Student: The target is a bacterial thioredoxin: MVELTKENFDAEVKESALPVLVDFWGPKCGPCMALLPSVEEMAKEFDGRVKFCSVDVSGNRRVAIANKVMGIPAFLFWKDGAEVARISGGDATLEKIRENVEALLK

The starting antibody Fv is: VH: QVQLVQSGAEVKKPGASVKVSCKAFGYTFTDYGIHWVRQAPGQGLEWVGWIDPDSGETRYAQKFQGRVTMTRDTSISTAYMELSRLRSDDTAVYYCARIKAIHDTILESWGQGTMVTVSS VL: DIQMTQSPSSVSASVGDRVTIACQASQYIRYRLNWYQQRPGKAPQLLIYKASTLQSGVPSRFSGSGSGTDFTLTINSLQPEDFATYYCQQGLTLPLTFGGGTKLEIK

Modelled complex:
């Protein structure tokens, strides 16, 4: 997955030719850490069709604020330079993440 | 070229304090975090703490909380680690190390080490 | 705190041998695993970062692999200057934690 900071967010997400999933996480977030192995596997599955990116909010609070991420885990779904969906907290299940990734391809 | 130069060896008695310096050369001192790592004779590496030279923010390993203070002087590009209430098991080489990039935990450049010996 | 388990604690090998060193994290750390080489009487030096990326100036006989919890350092065609102790270190969270080290002895 591509690690995002404020320096590369625009180039990797807003200017992406592919649809983008952005995973907002942190190392002290238990649910985030539980999801990450499965999200990394999904990133391999959709390689070349959906770009998977991550933001470590513990070092990138400004990126979280700029995207109005109020809590983690949070998954933002981008297409054609705009956010088209998001899921967060208890709604951030692997099934719903997959649903939204597949929706980006339609 | 990045270089970290540490102060010389120290011999201390139990209960004393020691202050080790780490002077930075060849880069903008306030742009890169400094970690402190120690190594007791014949032993492995142990993290002591970290300082952000720009803000002065610090984080310490729990076992050193209340005994360690990390500071810096940006006018002379120097980081400091002070360890108080020394005991014999504080005998170690103390290293400063600079991160590879901003907000990074990769220890790219290391000082030469400062031997601190605590004996009665 | 994330515990790092390194094996073996020591290894003897001959020049030209292939040596592998294992490192295991107590929890998932993605690719945030670094390797250091420490020659006797010297400070540690960064060898590999983010599990598999060689630091500038490190010979190509060194390689790293792994992700998640299980990581490996490999030295192909061992040279006399590779006599050193090797440490892994997780860079996911503070406190930073190191493996116990692997002392490589050249026969």
């Amino acid at each position: 997955m591509v690690e995002l900071t404020k320096e590369n967010f625009d180039a990797e997400v807003k200017e992406s030719a592919l649809p983008v999933l952005v995973d907002f996480w942190g190392p002290k977030c238990g649910p985030c850490m539980a999801l990450l192995p499965s999200v990394e596997e999904m990133a391999k599955e959709f390689d070349g069709r959906v770009k998977f990116c991550s933001v470590d909010v513990s070092g990138n609070r400004r990126v979280a604020i700029a995207n109005k991420v109020m809590g983690i885990p949070a998954f933002l779904f981008w297409k054609d330079g705009a956010e088209v969906a998001r899921i967060s907290g208890g709604d951030a299940t692997l099934e719903k993440i997959r649903e939204n990734v597949e929706a980006l391809l339609k | 070229q990045v270089q970290l130069v540490q102060s010389g060896a120290e011999v201390k008695k139990p209960g004393a304090s020691v202050k080790v310096s780490c002077k930075a050369f060849g880069y903008t001192f306030t742009d890169y975090g400094i970690h402190w790592v120690r190594q007791a004779p014949g032993q492995g590496l142990e993290w002591v703490g970290w300082i952000d030279p720009d803000s002065g923010e610090t984080r310490y390993a729990q076992k050193f909380q209340g005994r360690v203070t990390m500071t810096r002087d940006t006018s002379i590009s120097t980081a400091y680690m002070e360890l108080s209430r020394l005991r014999s098991d504080d005998t170690a080489v103390y290293y400063c190390a600079r991160i590879k990039a901003i907000h990074d935990t990769i220890l790219e450049s290391w000082g030469q080490g400062t031997m601190v010996t605590v004996s009665s | 705190d994330i515990q790092m388990t390194q094996s073996p604690s020591s290894v003897s090998a001959s020049v030209g041998d292939r040596v592998t060193i294992a490192c295991q994290a107590s929890q998932y750390i993605r690719y945030r695993l670094n390797w250091y080489q420490q020659r006797p009487g010297k400070a540690p030096q960064l060898l590999i970062y983010k599990a598999s990326t060689l630091q500038s100036g490190v010979p190509s006989r060194f390689s790293g692999s792994g992700s998640g919890t299980d990581f490996t350092l490999t030295i192909n065609s061992l040279q006399p200057e590779d006599f050193a102790t090797y440490y892994c270190q997780q860079g996911l969270t503070l406190p930073l934690t190191f493996g116990g080290g692997t002392k490589l002895e050249i026969k």

All structures and binding outcomes discussed here are computed predictions, not measurements.

The first variant has R30M and R32K in the binder's light chain (LC), with each chain numbered sequentially. LC R30 forms salt bridges with target E3 and E40, lies against W25 and L36, and hydrogen-bonds to S54. LC R32 pairs with target E3 and D56 and touches W25. What happens?

Tutor: It ranks lower, so the starting design remains our template, the best so far. No reliable binding pose emerges. Removing a positive charge beside acidic target residues may contribute.

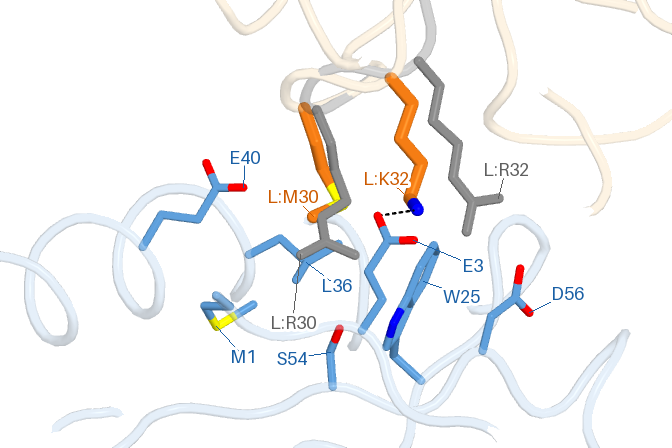
LC R30M and R32K near target E3, W25, E40 and D56, with old side chains gray, new ones orange and target residues blue. Only one of the repeated predictions is pictured each time, with dashes for its possible hydrogen bonds; the text goes by what most predictions agree on, which may be fewer bonds.

Student: What about LC R30N and R32Q, replacing the same salt-bridging arginines?

Tutor: That is predicted to diminish binding greatly, and the pose is uncertain. Neutral amides can hydrogen-bond, but probably cannot make up for the lost charge pairs.

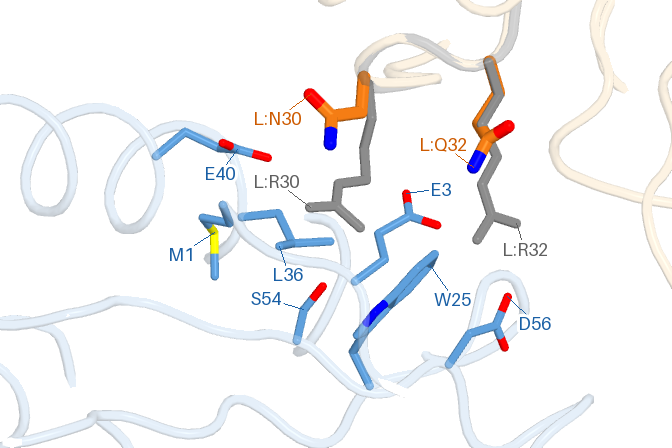
LC R30N and R32Q, overlaid on the template's pose, near target E3, W25, E40 and D56.

Student: LC Y31 only grazes target E40. How does LC Y31H fare?

Tutor: It comes out behind in the prediction, without a dependable pose. So slight a contact does not explain the drop.

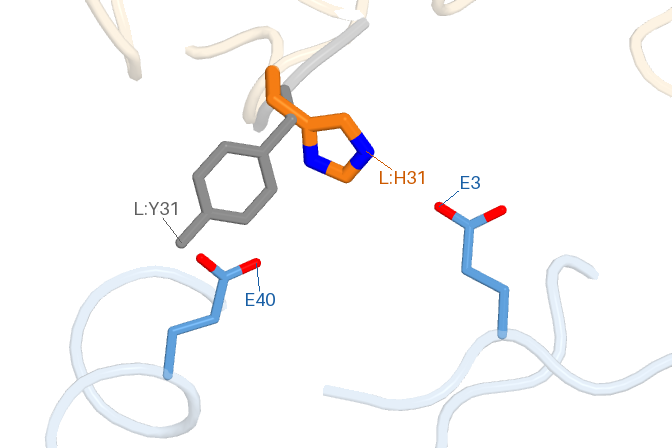
LC Y31H beside target E3 and E40.

Student: LC T93 rests against target P27. What does LC T93D do?

Tutor: It is predicted to boost binding and joins the template. The aspartate still meets target P27, and now also touches K28 and forms a salt bridge with it. That charge pairing is the likely benefit.

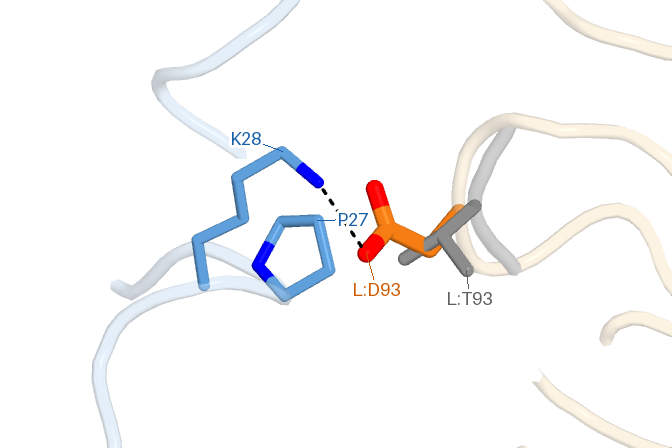
LC T93D beside target P27 and K28.

Student: Next come LC R30Y and D93W. In this template, LC R30 contacts target W25, L36, E40 and S54, while LC D93 meets target P27 and K28.

Tutor: This variant ranks far lower and cannot be placed reliably. Both mutations trade a salt-bridging residue for a bulky neutral ring, so either could be responsible.

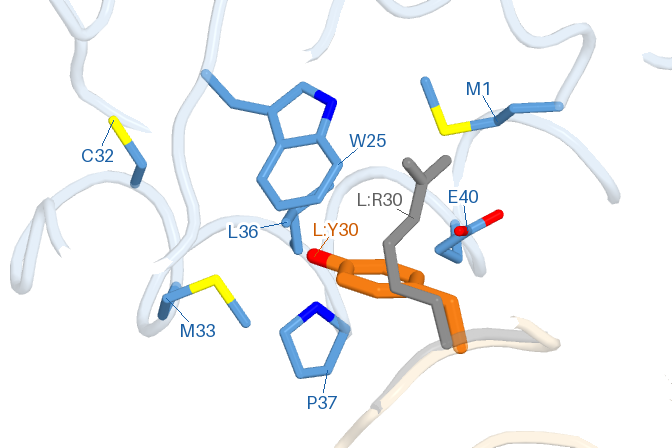
LC R30Y, overlaid on the template's pose, near target W25, L36 and E40.

Student: And LC R30L with L92R? The arginine has those same partners, and the leucine nestles against target W25, P27 and M33.

Tutor: The pair is predicted to be very harmful. The new contacts are uncertain, but losing a salt bridge and putting charge on a nonpolar patch could both cost.

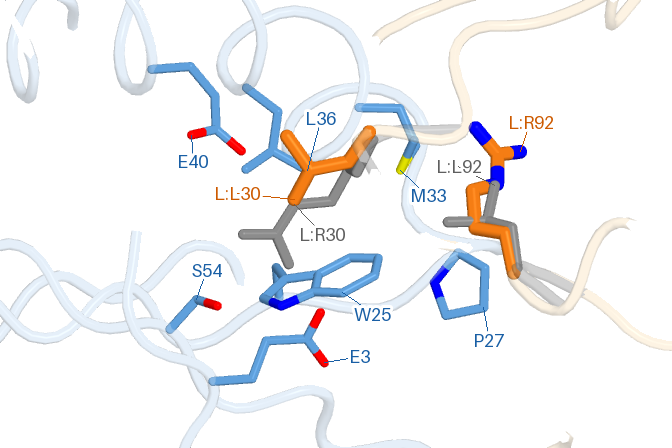
LC R30L and L92R, overlaid on the template's pose, near target W25, P27, M33 and E40.

Student: What about T105K in the heavy chain (HC), together with LC R32K? HC T105 has no consistent target contact, while LC R32 pairs with target E3 and D56 and touches W25.

Tutor: This comes out ahead in the prediction, and both mutations enter the template. LC K32 keeps target E3 and W25 but loses D56, and HC K105 still has no steady partner. Meanwhile, LC Y28 gains a hydrogen bond to target E40. That bond may help, but neither mutation can be credited alone.

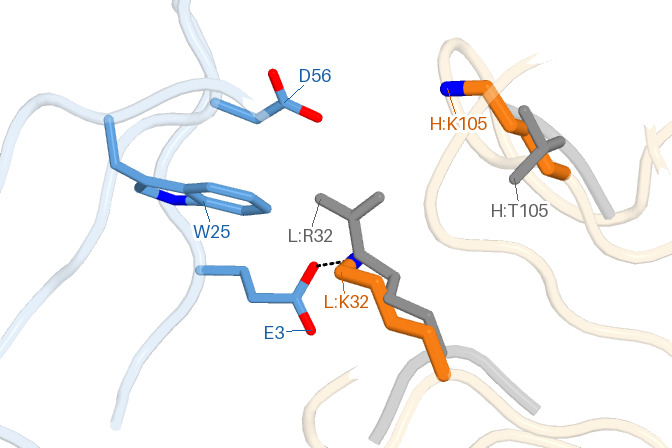
LC R32K and HC T105K, shown with target E3, W25 and D56.

Student: How does LC R30M do by itself? The arginine still lies against target W25 and L36 and bonds with E40 and S54.

Tutor: It ranks lower. Methionine preserves the packing against target W25 and L36 but loses the salt bridge and hydrogen bond. This suggests that arginine's charged tip matters, and that its loss also hurt the first variant.

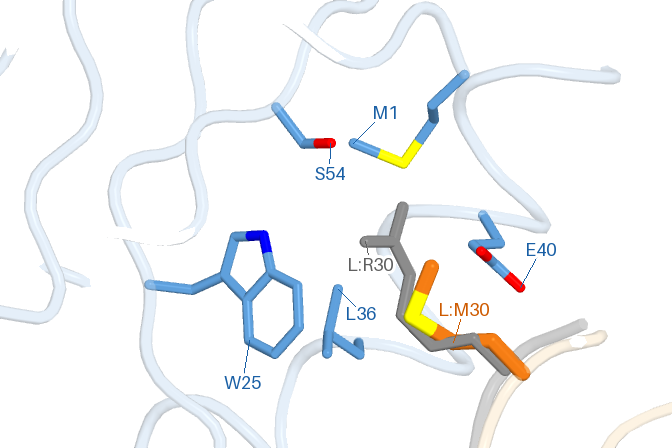
LC R30M among target W25, L36, E40 and S54.

Student: And LC L92R alone, where leucine meets target W25, P27 and M33?

Tutor: It is predicted to diminish binding sharply, even with LC R30 intact. No trustworthy pose results. A long, charged side chain probably suits this hydrophobic patch poorly, since burying a charge without a partner is costly.

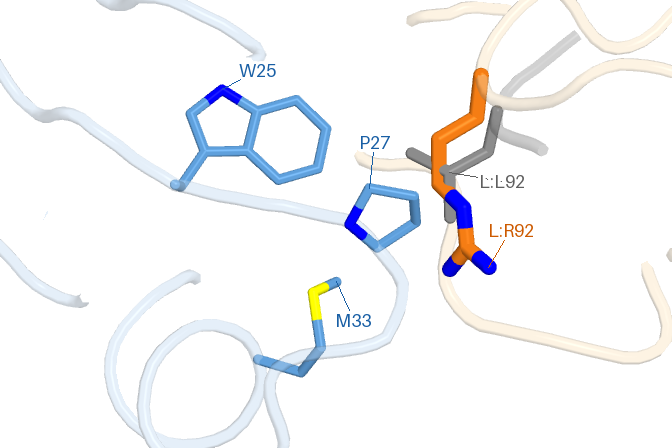
LC L92R near target W25, P27 and M33.

Student: LC Y28 touches target P37 and hydrogen-bonds to E40. What follows from LC Y28M?

Tutor: The variant comes out far behind in the prediction, with its placement unresolved. Methionine has neither the flat ring nor the hydroxyl, and both may matter here.

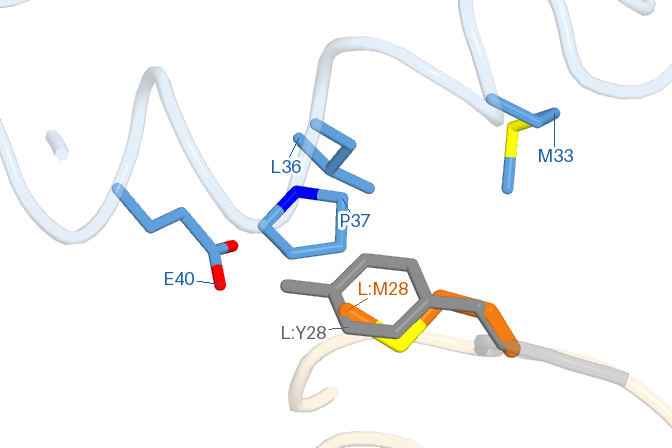
LC Y28M near target L36, P37 and E40.

Student: Next are HC H103Y and LC Y31N. HC H103 skims target G59, while LC Y31 now lies against target E3 and hydrogen-bonds to it.

Tutor: Together they are predicted to be helpful, and this becomes the template. HC Y103 lightly brushes target K6, G59 and N60. LC N31 only grazes target E3, and LC K32 loses its contact with target W25. These contacts do not explain the gain, and the two mutations' effects cannot be separated.

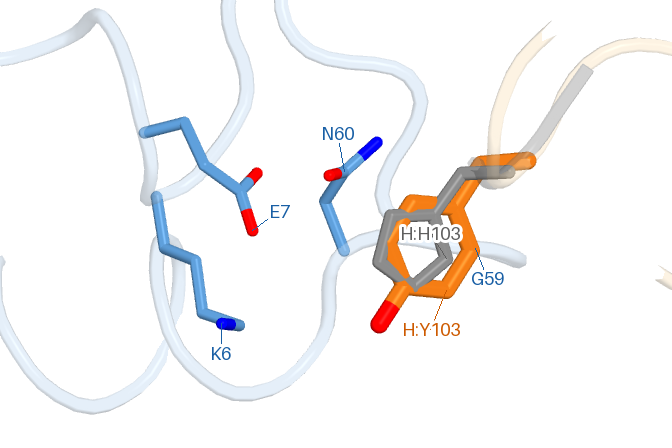
HC H103Y near target K6, G59 and N60.

Student: What does LC L92F do to the leucine's fit against target W25, P27 and M33?

Tutor: It ranks much lower. Phenylalanine reaches the same residues, but neighboring LC D93 no longer packs against target K28. The larger ring may shift the loop, so being hydrophobic seems insufficient without the shape to match.

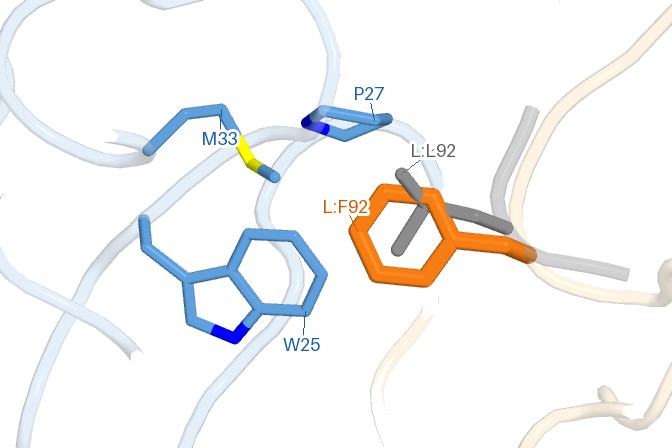
LC L92F near target W25, P27 and M33.

Student: LC D93 touches target P27 and K28 and forms a salt bridge with the latter. What about LC D93Y?

Tutor: That is predicted to be strongly harmful. Tyrosine still touches both residues, but the salt bridge disappears, as does a backbone hydrogen bond from LC L94 to target K28. This again points to the value of a negative charge here.

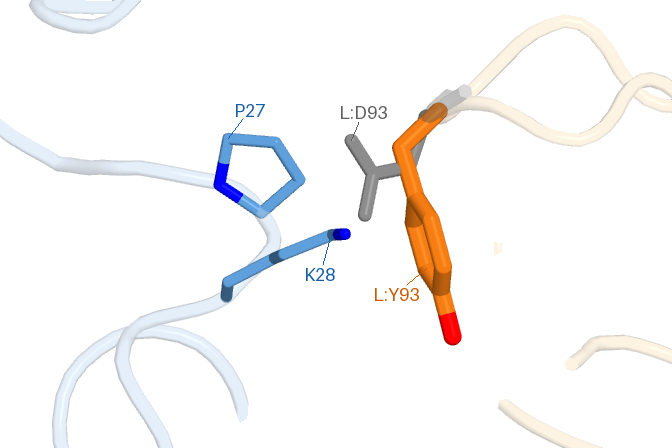
LC D93Y beside target P27 and K28.

Student: LC Y28 currently lies against target L36 and P37 and hydrogen-bonds to E40. How does LC Y28L compare?

Tutor: It comes out well behind in the prediction, with no clear pose. Like methionine, leucine offers nonpolar surface but apparently cannot replace a ring that also donates a hydrogen bond.

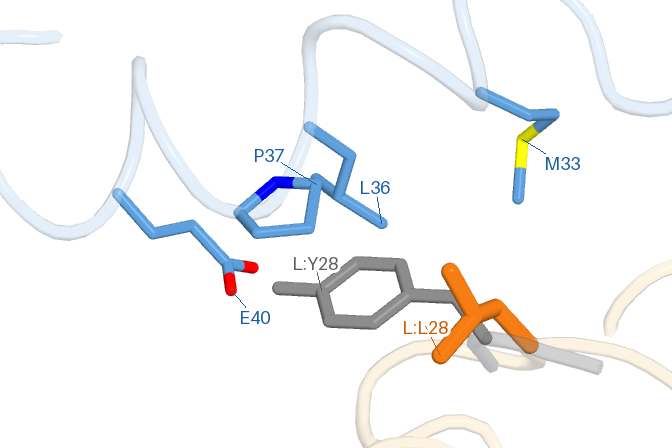
LC Y28L near target L36, P37 and E40.

Student: And LC R30H, at the arginine that contacts target W25, L36, E40 and S54?

Tutor: It ranks far lower, and its contacts cannot be assigned confidently. Histidine is shorter and mostly neutral, so it probably cannot sustain the salt bridge to target E40.

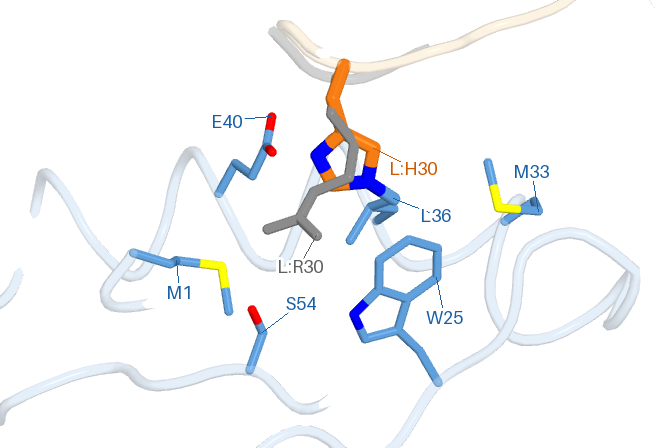
LC R30H among target W25, L36, E40 and S54.

Student: Which design is best overall?

Tutor: The current template, which ranks far higher than the start and has a confidently predicted interface. It carries HC H103Y and T105K, plus LC Y31N, R32K and T93D: VH: QVQLVQSGAEVKKPGASVKVSCKAFGYTFTDYGIHWVRQAPGQGLEWVGWIDPDSGETRYAQKFQGRVTMTRDTSISTAYMELSRLRSDDTAVYYCARIKAIYDKILESWGQGTMVTVSS VL: DIQMTQSPSSVSASVGDRVTIACQASQYIRNKLNWYQQRPGKAPQLLIYKASTLQSGVPSRFSGSGSGTDFTLTINSLQPEDFATYYCQQGLDLPLTFGGGTKLEIK

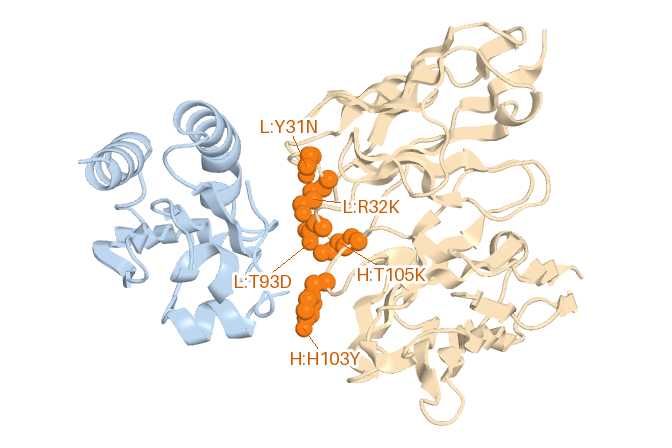
The final complex, with the target pale blue, the binder pale orange and side chains that differ from the start as orange spheres.

Student: So what does this target want from a binder?

Tutor: The predictions favor an interface carried by the first and third LC binding loops. In the first, they favor tyrosine at LC 28, covering target L36 and P37 and hydrogen-bonding to E40. They also favor arginine at LC 30, lying along target W25 and L36 while bonding with E40 and S54. At LC 32, either lysine or arginine can pair with target E3.

In the third loop, they favor leucine at LC 92 against target W25, P27 and M33. Beside it, aspartate at LC 93 pairs with target K28, which the backbone of LC L94 also engages. The mutations kept at HC 103, HC 105, LC 31 and LC 32 are supported only in pairs.

The predictions argue against removing the charge at LC 30 or 93, swapping the ring at LC 28 for an aliphatic side chain, or putting charge or extra bulk at LC 92.